How can a small helical protein grip a row of strands whose exposed side chains are partly greasy and partly polar? The site, on a transposase from Bacilli, mixes leucine, valine and tyrosine with lysines and backbone groups that need polar partners. A binder has to cover the first kind while satisfying the second.

Target sequence: MLNRNFEAKKPNQKWFTDISYLNYGKGQKAYISAIIDRYDLSIVAYKVSKRNDLKLVMDTLRLALQNNDVSNTVIHSDRGFQYTSKHYKKYLDTNNVKISMS

Starting minibinder, 77 residues: QSSRSIQAKKFKKSLINELEKRMKKKGKKVTKKMKRKMYKMAEIFAENFPDLMAENSEDILDIMEEDLEEVEEEEEQ

In silico complex, binder last:
């Protein structure tokens, strides 16, 4: 029988992360960083900030990893500057979380 | 979808209630202008991110509270 691990068959196997933004007033933006579990499309963690920076992404990651077993987790993102940063990679490498980008 | 619409209405109400609670705790009166901004912000957040529905959306409430305090400061000038 072939092992089909390209889809998430359990929680915490494959996570997506992305930043969305929302204009909610005159020149007022909010940025939402979210980590979504591909298994059930549930929100693993999210953070909201007025600034679209590395801190927003790193705070989201820390929250997600504090609350979940990530021993077999791959996290997927686009190639945004937050996700290509050395701090992002180092934190995930230190916690043995695999990185995928498109 | 009616399920998402119900969730968005519930989330909007939750954001408004929690923000009014925060202002009351600080002893701050919520003026008509502040209420209008509160409702508008809550509607936009709830309509665009209904899946973030939680009774305690602290980051969103922090942003809304900061913006309401700016309105309060402008009215007191």

All structures and outcomes here are model predictions, and experiments might show something different. Each mutant carries edits to the binder and is compared with the working design, the best so far, which at first is the starting sequence.

## Mutant 1

Problem: Binder Asp59, in helix 3, forms a salt bridge with the target's Lys47 and both packs against Val48 and hydrogen-bonds to its backbone. What does D59A do?

Solution: It ranks worse, and the model cannot place it reliably on the target. Alanine has neither charge nor a side-chain hydrogen-bond acceptor, so the lost polar links are the likely cause.

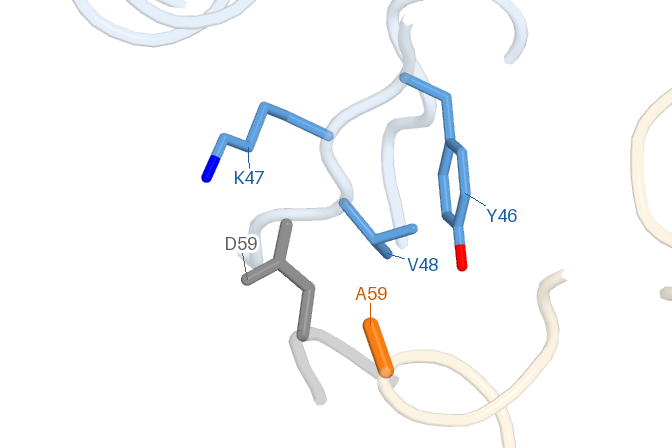
D59A beside target Tyr46, Lys47 and Val48, with the old side chain gray, the new one orange and target residues blue. In every panel, a dashed line is a polar contact in that particular model; some don't hold up in repeat predictions, and the text doesn't count them.

## Mutant 2

Problem: Binder Leu52, in a loop, rests on target Tyr46. In helix 3, Ile63 lies against target Tyr24, Val48, Ser49 and Lys50, while Glu66 grazes Lys50 and Glu70 grazes Gln28 and Lys50. How do L52F, I63L, E66I and E70R fare together?

Solution: The mutant is less likely to bind, by the model, and its position is uncertain. Removing acids and adding arginine near target Lys50 may be unfavorable, but the reshaped hydrophobic side chains could equally be responsible.

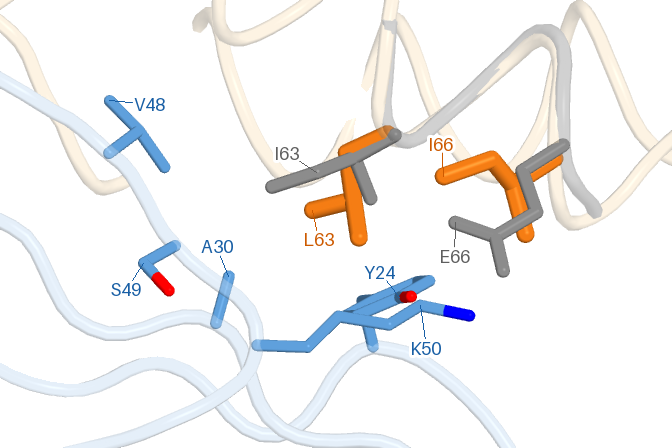
I63L and E66I overlaid on the working design's pose, near target Tyr24, Val48, Ser49 and Lys50.

## Mutant 3

Problem: Binder Phe45, in helix 2, covers target Leu22, Tyr24 and Ala30, and loop residue Phe49 covers Leu22 and Ile32. Binder Ile60, in helix 3, meets target Val48, and Glu66 brushes Lys50. What follows from F45L, F49H, I60R and E66F?

Solution: The ranking falls, with no dependable placement. Smaller or more polar side chains plausibly cover the target's hydrophobic patch less well, though no edit is tested separately.

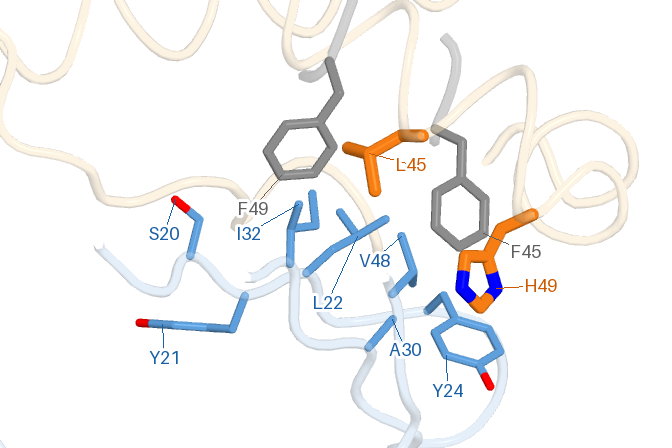
F45L and F49H among target Leu22, Tyr24, Ala30, Ile32 and Val48.

## Mutant 4

Problem: Binder Ile44, in helix 2, touches target Leu22 and Tyr24. Binder Asp67, in helix 3, hydrogen-bonds to target Tyr24 and Gln28, packs against Tyr24 and pairs with Lys50. Binder Phe49 covers target Leu22 and Ile32, and Asp59 holds Lys47 and Val48. What about I44A, F49V, D59A and D67E?

Solution: This combination ranks worse and has no clear binding position. D59A is unfavorable by itself, so the result says little about the other edits.

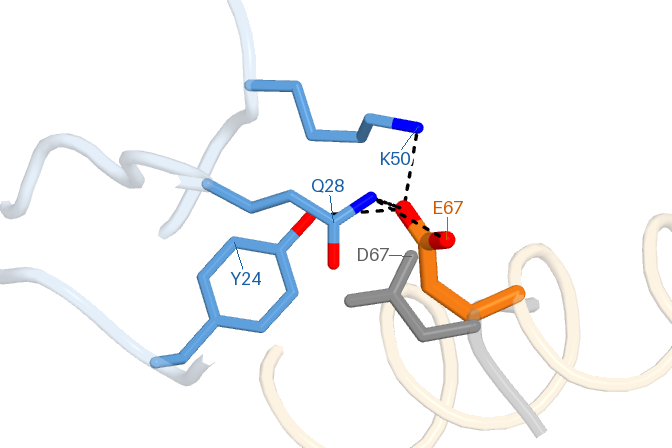
D67E beside target Tyr24, Gln28 and Lys50.

## Mutant 5

Problem: D59L puts a hydrophobic side chain where the binder's aspartate meets target Lys47 and Val48. How does it compare?

Solution: By the model, binding becomes less likely, and the docking is unreliable. Leucine could pack against valine, but that apparently does not replace a salt bridge and a hydrogen bond.

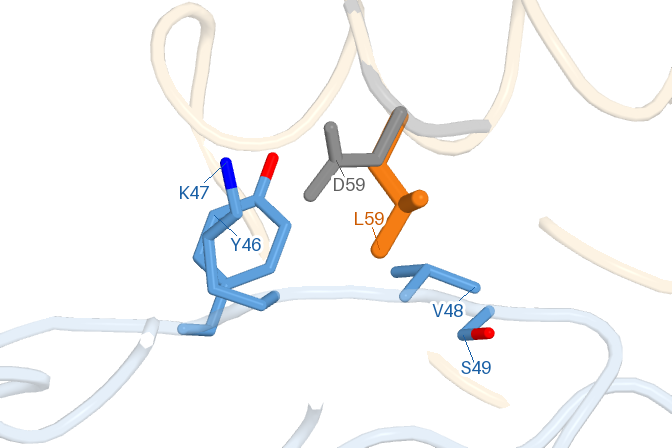
D59L overlaid on the working design's pose, near target Tyr46, Lys47, Val48 and Ser49.

## Mutant 6

Problem: Binder Lys37, in helix 2, hydrogen-bonds to target Gln28. Binder Phe45 and Phe49 cover the patch around target Leu22, and Asp67 links Tyr24, Gln28 and Lys50. What happens with K37T, F45G, F49Y and D67N?

Solution: The mutant ranks worse, leaving its contacts unknown. Glycine removes a whole ring and tends to loosen helices, while asparagine gives up the charge facing target Lys50. Either could matter, as could the other edits.

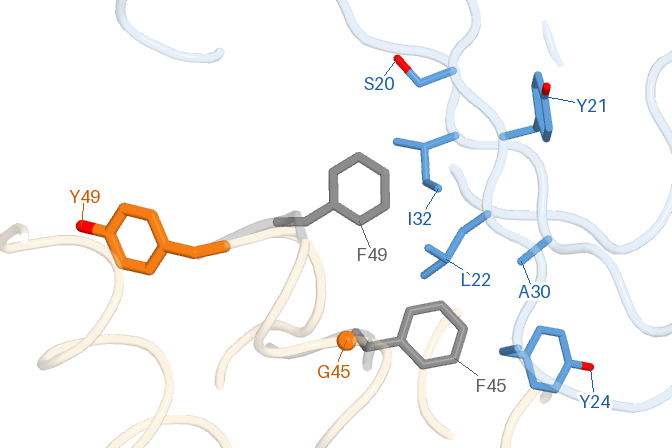
F49Y and F45G overlaid on the working design's pose, near target Leu22, Tyr24, Ala30 and Ile32.

## Mutant 7

Problem: Binder Met41, in helix 2, leans on target Tyr24. Binder Ile63 spans target Tyr24 and Val48 through Lys50, Glu66 skims Lys50, and Asp67 bonds to Tyr24, Gln28 and Lys50. How do M41I, I63F, E66K and D67Q perform?

Solution: They rank worse as a set, without a trustworthy pose. Charge around target Lys50 shifts toward positive, and phenylalanine may crowd the site, but these effects cannot be separated.

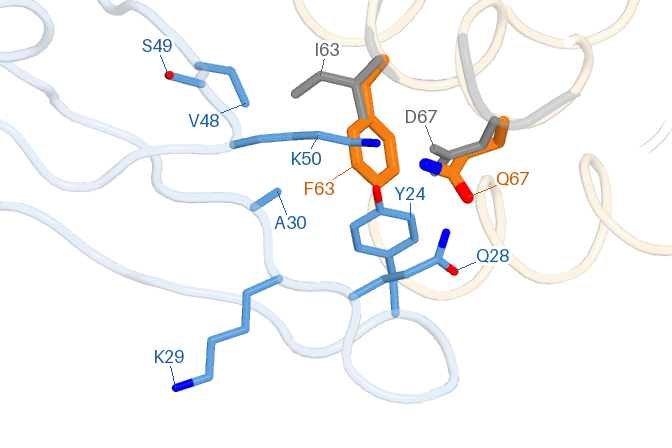
I63F and D67Q overlaid on the working design's pose, near target Tyr24, Gln28, Val48 and Lys50.

## Mutant 8

Problem: Binder Asp51, in a loop, just reaches target Ile43. Binder Glu66 and Glu70 lightly touch target Lys50, with Glu70 also near Gln28, and Asp59 engages Lys47 and Val48. What do D51A, D59S, E66D and E70Q do?

Solution: The model finds this mutant less likely to bind and cannot position it securely. Serine can hydrogen-bond but cannot form the salt bridge to target Lys47, making D59S a suspect, though an unproven one.

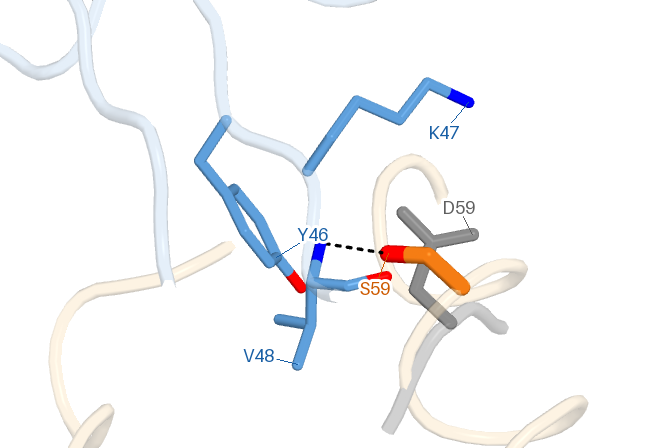
D59S beside target Tyr46, Lys47 and Val48.

## Mutant 9

Problem: K37H replaces the binder lysine that hydrogen-bonds to target Gln28. What is the effect?

Solution: It ranks worse, and its placement is doubtful. Histidine is shorter, stiffer and less favorable in a helix, which may matter, but the result does not show that the hydrogen bond itself is needed.

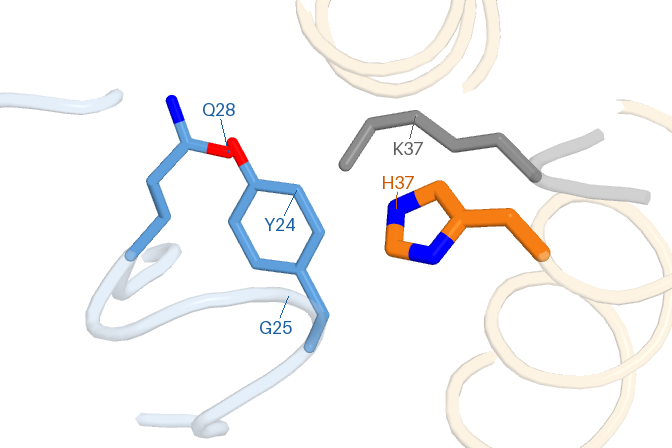
K37H beside target Tyr24, Gly25 and Gln28.

## Mutant 10

Problem: D59N swaps an acid for an amide of similar shape, where the binder meets target Lys47 and the Val48 backbone. How does it rank?

Solution: Worse, with no settled pose. Asparagine can still accept a hydrogen bond, so this comparison points to the negative charge as the important feature.

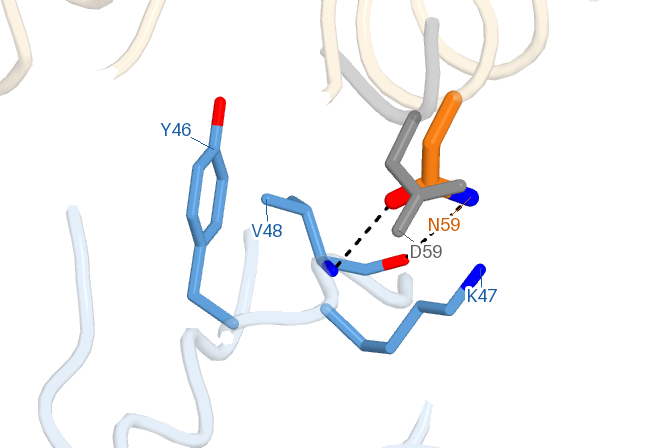
D59N beside target Tyr46, Lys47 and Val48.

## Mutant 11

Problem: D59Y offers a ring and a hydroxyl in place of the binder carboxylate that contacts target Lys47 and Val48. What does the model predict?

Solution: Binding is less likely, by the model, and no convincing arrangement emerges. Small, greasy, polar and aromatic replacements have now all lost ground here, probably because none is charged.

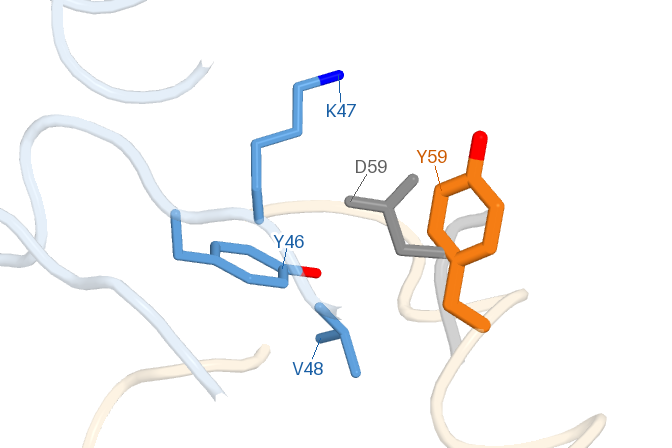
D59Y beside target Tyr46, Lys47 and Val48.

## Mutant 12

Problem: Binder Glu70 makes only glancing contact with target Gln28 and Lys50. What does E70M do?

Solution: The mutant ranks worse and cannot be docked with confidence. Such light contact hardly explains this, although a longer-range attraction to target Lys50 may be lost.

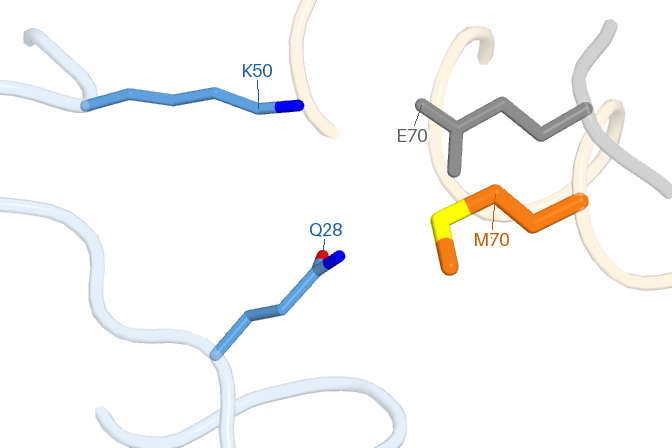
E70M near target Gln28 and Lys50.

## Mutant 13

Problem: Binder Lys37 bonds to target Gln28, Met41 meets Tyr24, Phe49 covers Leu22 and Ile32, and Ile60 touches Val48. How do K37I, M41I, F49D and I60T fare?

Solution: Together they rank worse, and the interface is unresolved. Burying aspartate against leucine and isoleucine is usually costly, so F49D is a plausible cause, but it is not isolated.

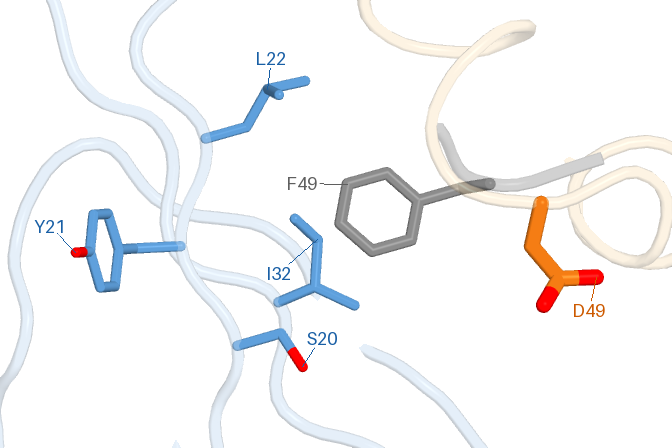
F49D overlaid on the working design's pose, near target Ser20, Tyr21, Leu22 and Ile32.

## Mutant 14

Problem: Binder Asn48, in helix 2, sits against target Leu22. What comes of N48D?

Solution: It is less likely to bind, by the model, with no firm position on the target. The shape hardly changes, so the likely cost is a charge beside a hydrophobic residue that cannot compensate for it.

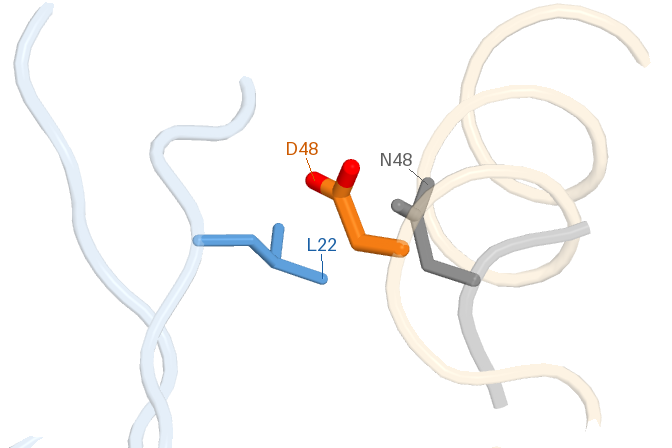
N48D beside target Leu22.

## Mutant 15

Problem: E70H puts a ring where the binder's glutamate brushes target Gln28 and Lys50. Which way does the ranking move?

Solution: The mutant ranks worse, and its pose is uncertain. Histidine, like methionine, removes a negative charge near target Lys50, which is a tentative explanation for both results.

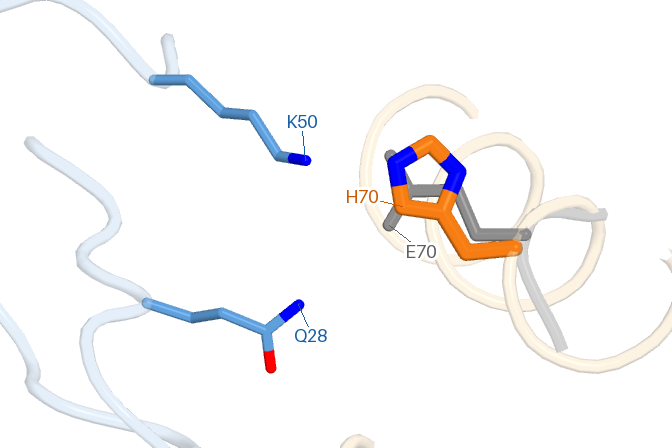
E70H overlaid on the working design's pose, near target Gln28 and Lys50.

## Mutant 16

Problem: Binder Ile63 packs against target Tyr24, Val48, Ser49 and Lys50. How does I63E compare?

Solution: It ranks worse, without a reliable model of the complex. Glutamate might pair with target Lys50, but the loss of hydrophobic cover for Val48 probably outweighs that.

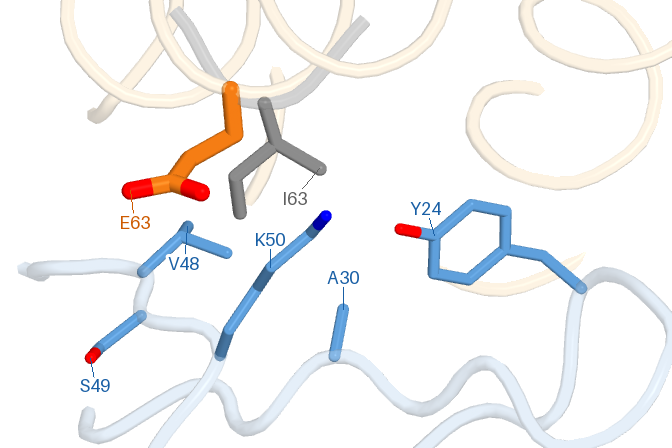
I63E overlaid on the working design's pose, near target Tyr24, Val48, Ser49 and Lys50.

## Mutant 17

Problem: Binder Met41 rests on the target's Tyr24. What does M41E do?

Solution: It ranks better and becomes the working design. Binder Glu41 still packs against target Tyr24, as its two methylene groups allow. It makes no new polar bond to the target, so the contacts leave the gain unexplained.

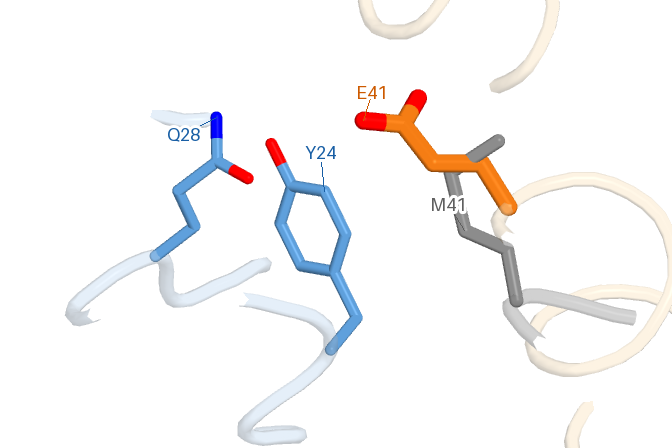
M41E beside target Tyr24 and Gln28.

## Mutant 18

Problem: In the working design, binder Lys37 hydrogen-bonds to target Gln28, Glu41 and Ile44 both touch Tyr24, and loop residue Met53 has no lasting target contact. What follows from K37E, E41I, I44A and M53P?

Solution: The mutant ranks far better, and all four edits are kept. Binder Pro53 packs against target Ile43 and Tyr46, with a backbone hydrogen bond to Tyr46. Binder Ile41 stays on target Tyr24, Ala44 touches Leu22, and Glu37 has no stable target contact.

Unedited residues shift too. Binder Phe45 and Ile60 gain contact with target Val48 and Phe49 reaches Ser20, while Phe45 and Ile63 leave Tyr24. Proline may stiffen the loop, and the smaller alanine may let helix 2 settle differently, but no single edit can take the credit. Ile41 and Ala44 also appear in mutants that rank worse, a reminder that a combination does not judge each of its parts.

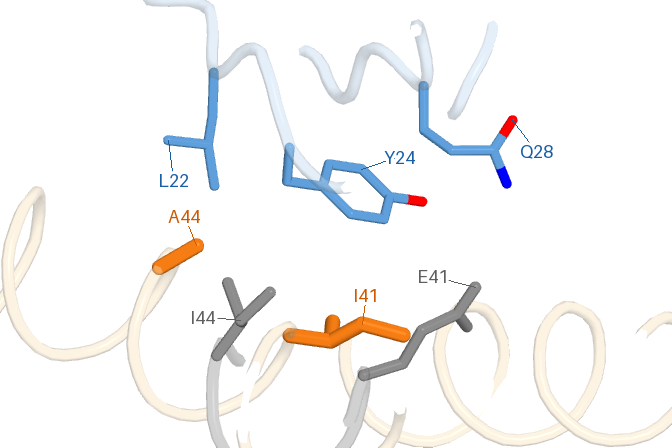
I44A and E41I beside target Leu22, Tyr24 and Gln28.

## The resulting design

Mutant 18 is the best overall, ranking far better than the start, with a confidently predicted interface. Its net edits are K37E, M41I, I44A and M53P.

Final sequence: QSSRSIQAKKFKKSLINELEKRMKKKGKKVTKKMKREMYKIAEAFAENFPDLPAENSEDILDIMEEDLEEVEEEEEQ

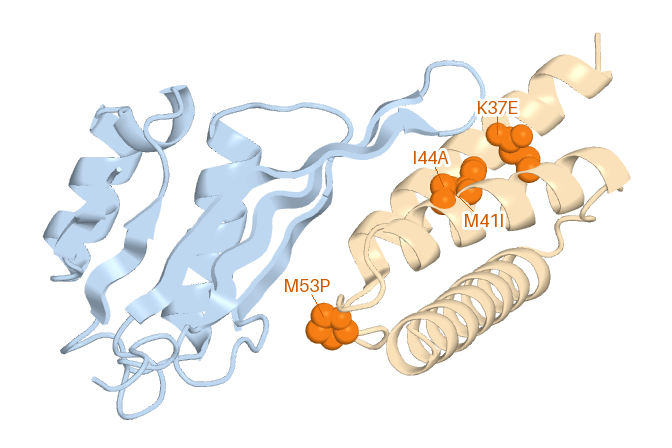
The whole final complex, with the target pale blue, the binder pale orange and side chains that differ from the start as orange spheres.

## What this target wants

The predictions favor hydrophobic cover for the target's Leu22, Ala30, Ile32 and Val48. Binder Phe45 and Phe49 supply the rings, Ile60 and Ile63 supply branched side chains over Val48, and Ala44 and neutral Asn48 adjoin Leu22. Binder position 41 packs on target Tyr24 and accommodates either glutamate or isoleucine. In the best model, the binder loop meets target Tyr46 through Leu52, Pro53 and Asn56, the last two adding backbone hydrogen bonds.

They also favor acids facing the target's lysines. Binder Asp59 has the strongest support, pairing with target Lys47 and the Val48 backbone. Binder Asp67 links target Tyr24, Gln28 and Lys50, though it is never edited alone, and peripheral Glu70 outranks both of its single replacements. The hydrogen bond from binder position 37 appears dispensable in the final setting.

By these predictions, the things to avoid are removing the charge at binder positions 59 or 70, putting an acid at 48 or 63 against the hydrophobic patch, and, less certainly, replacing the rings at 45 and 49.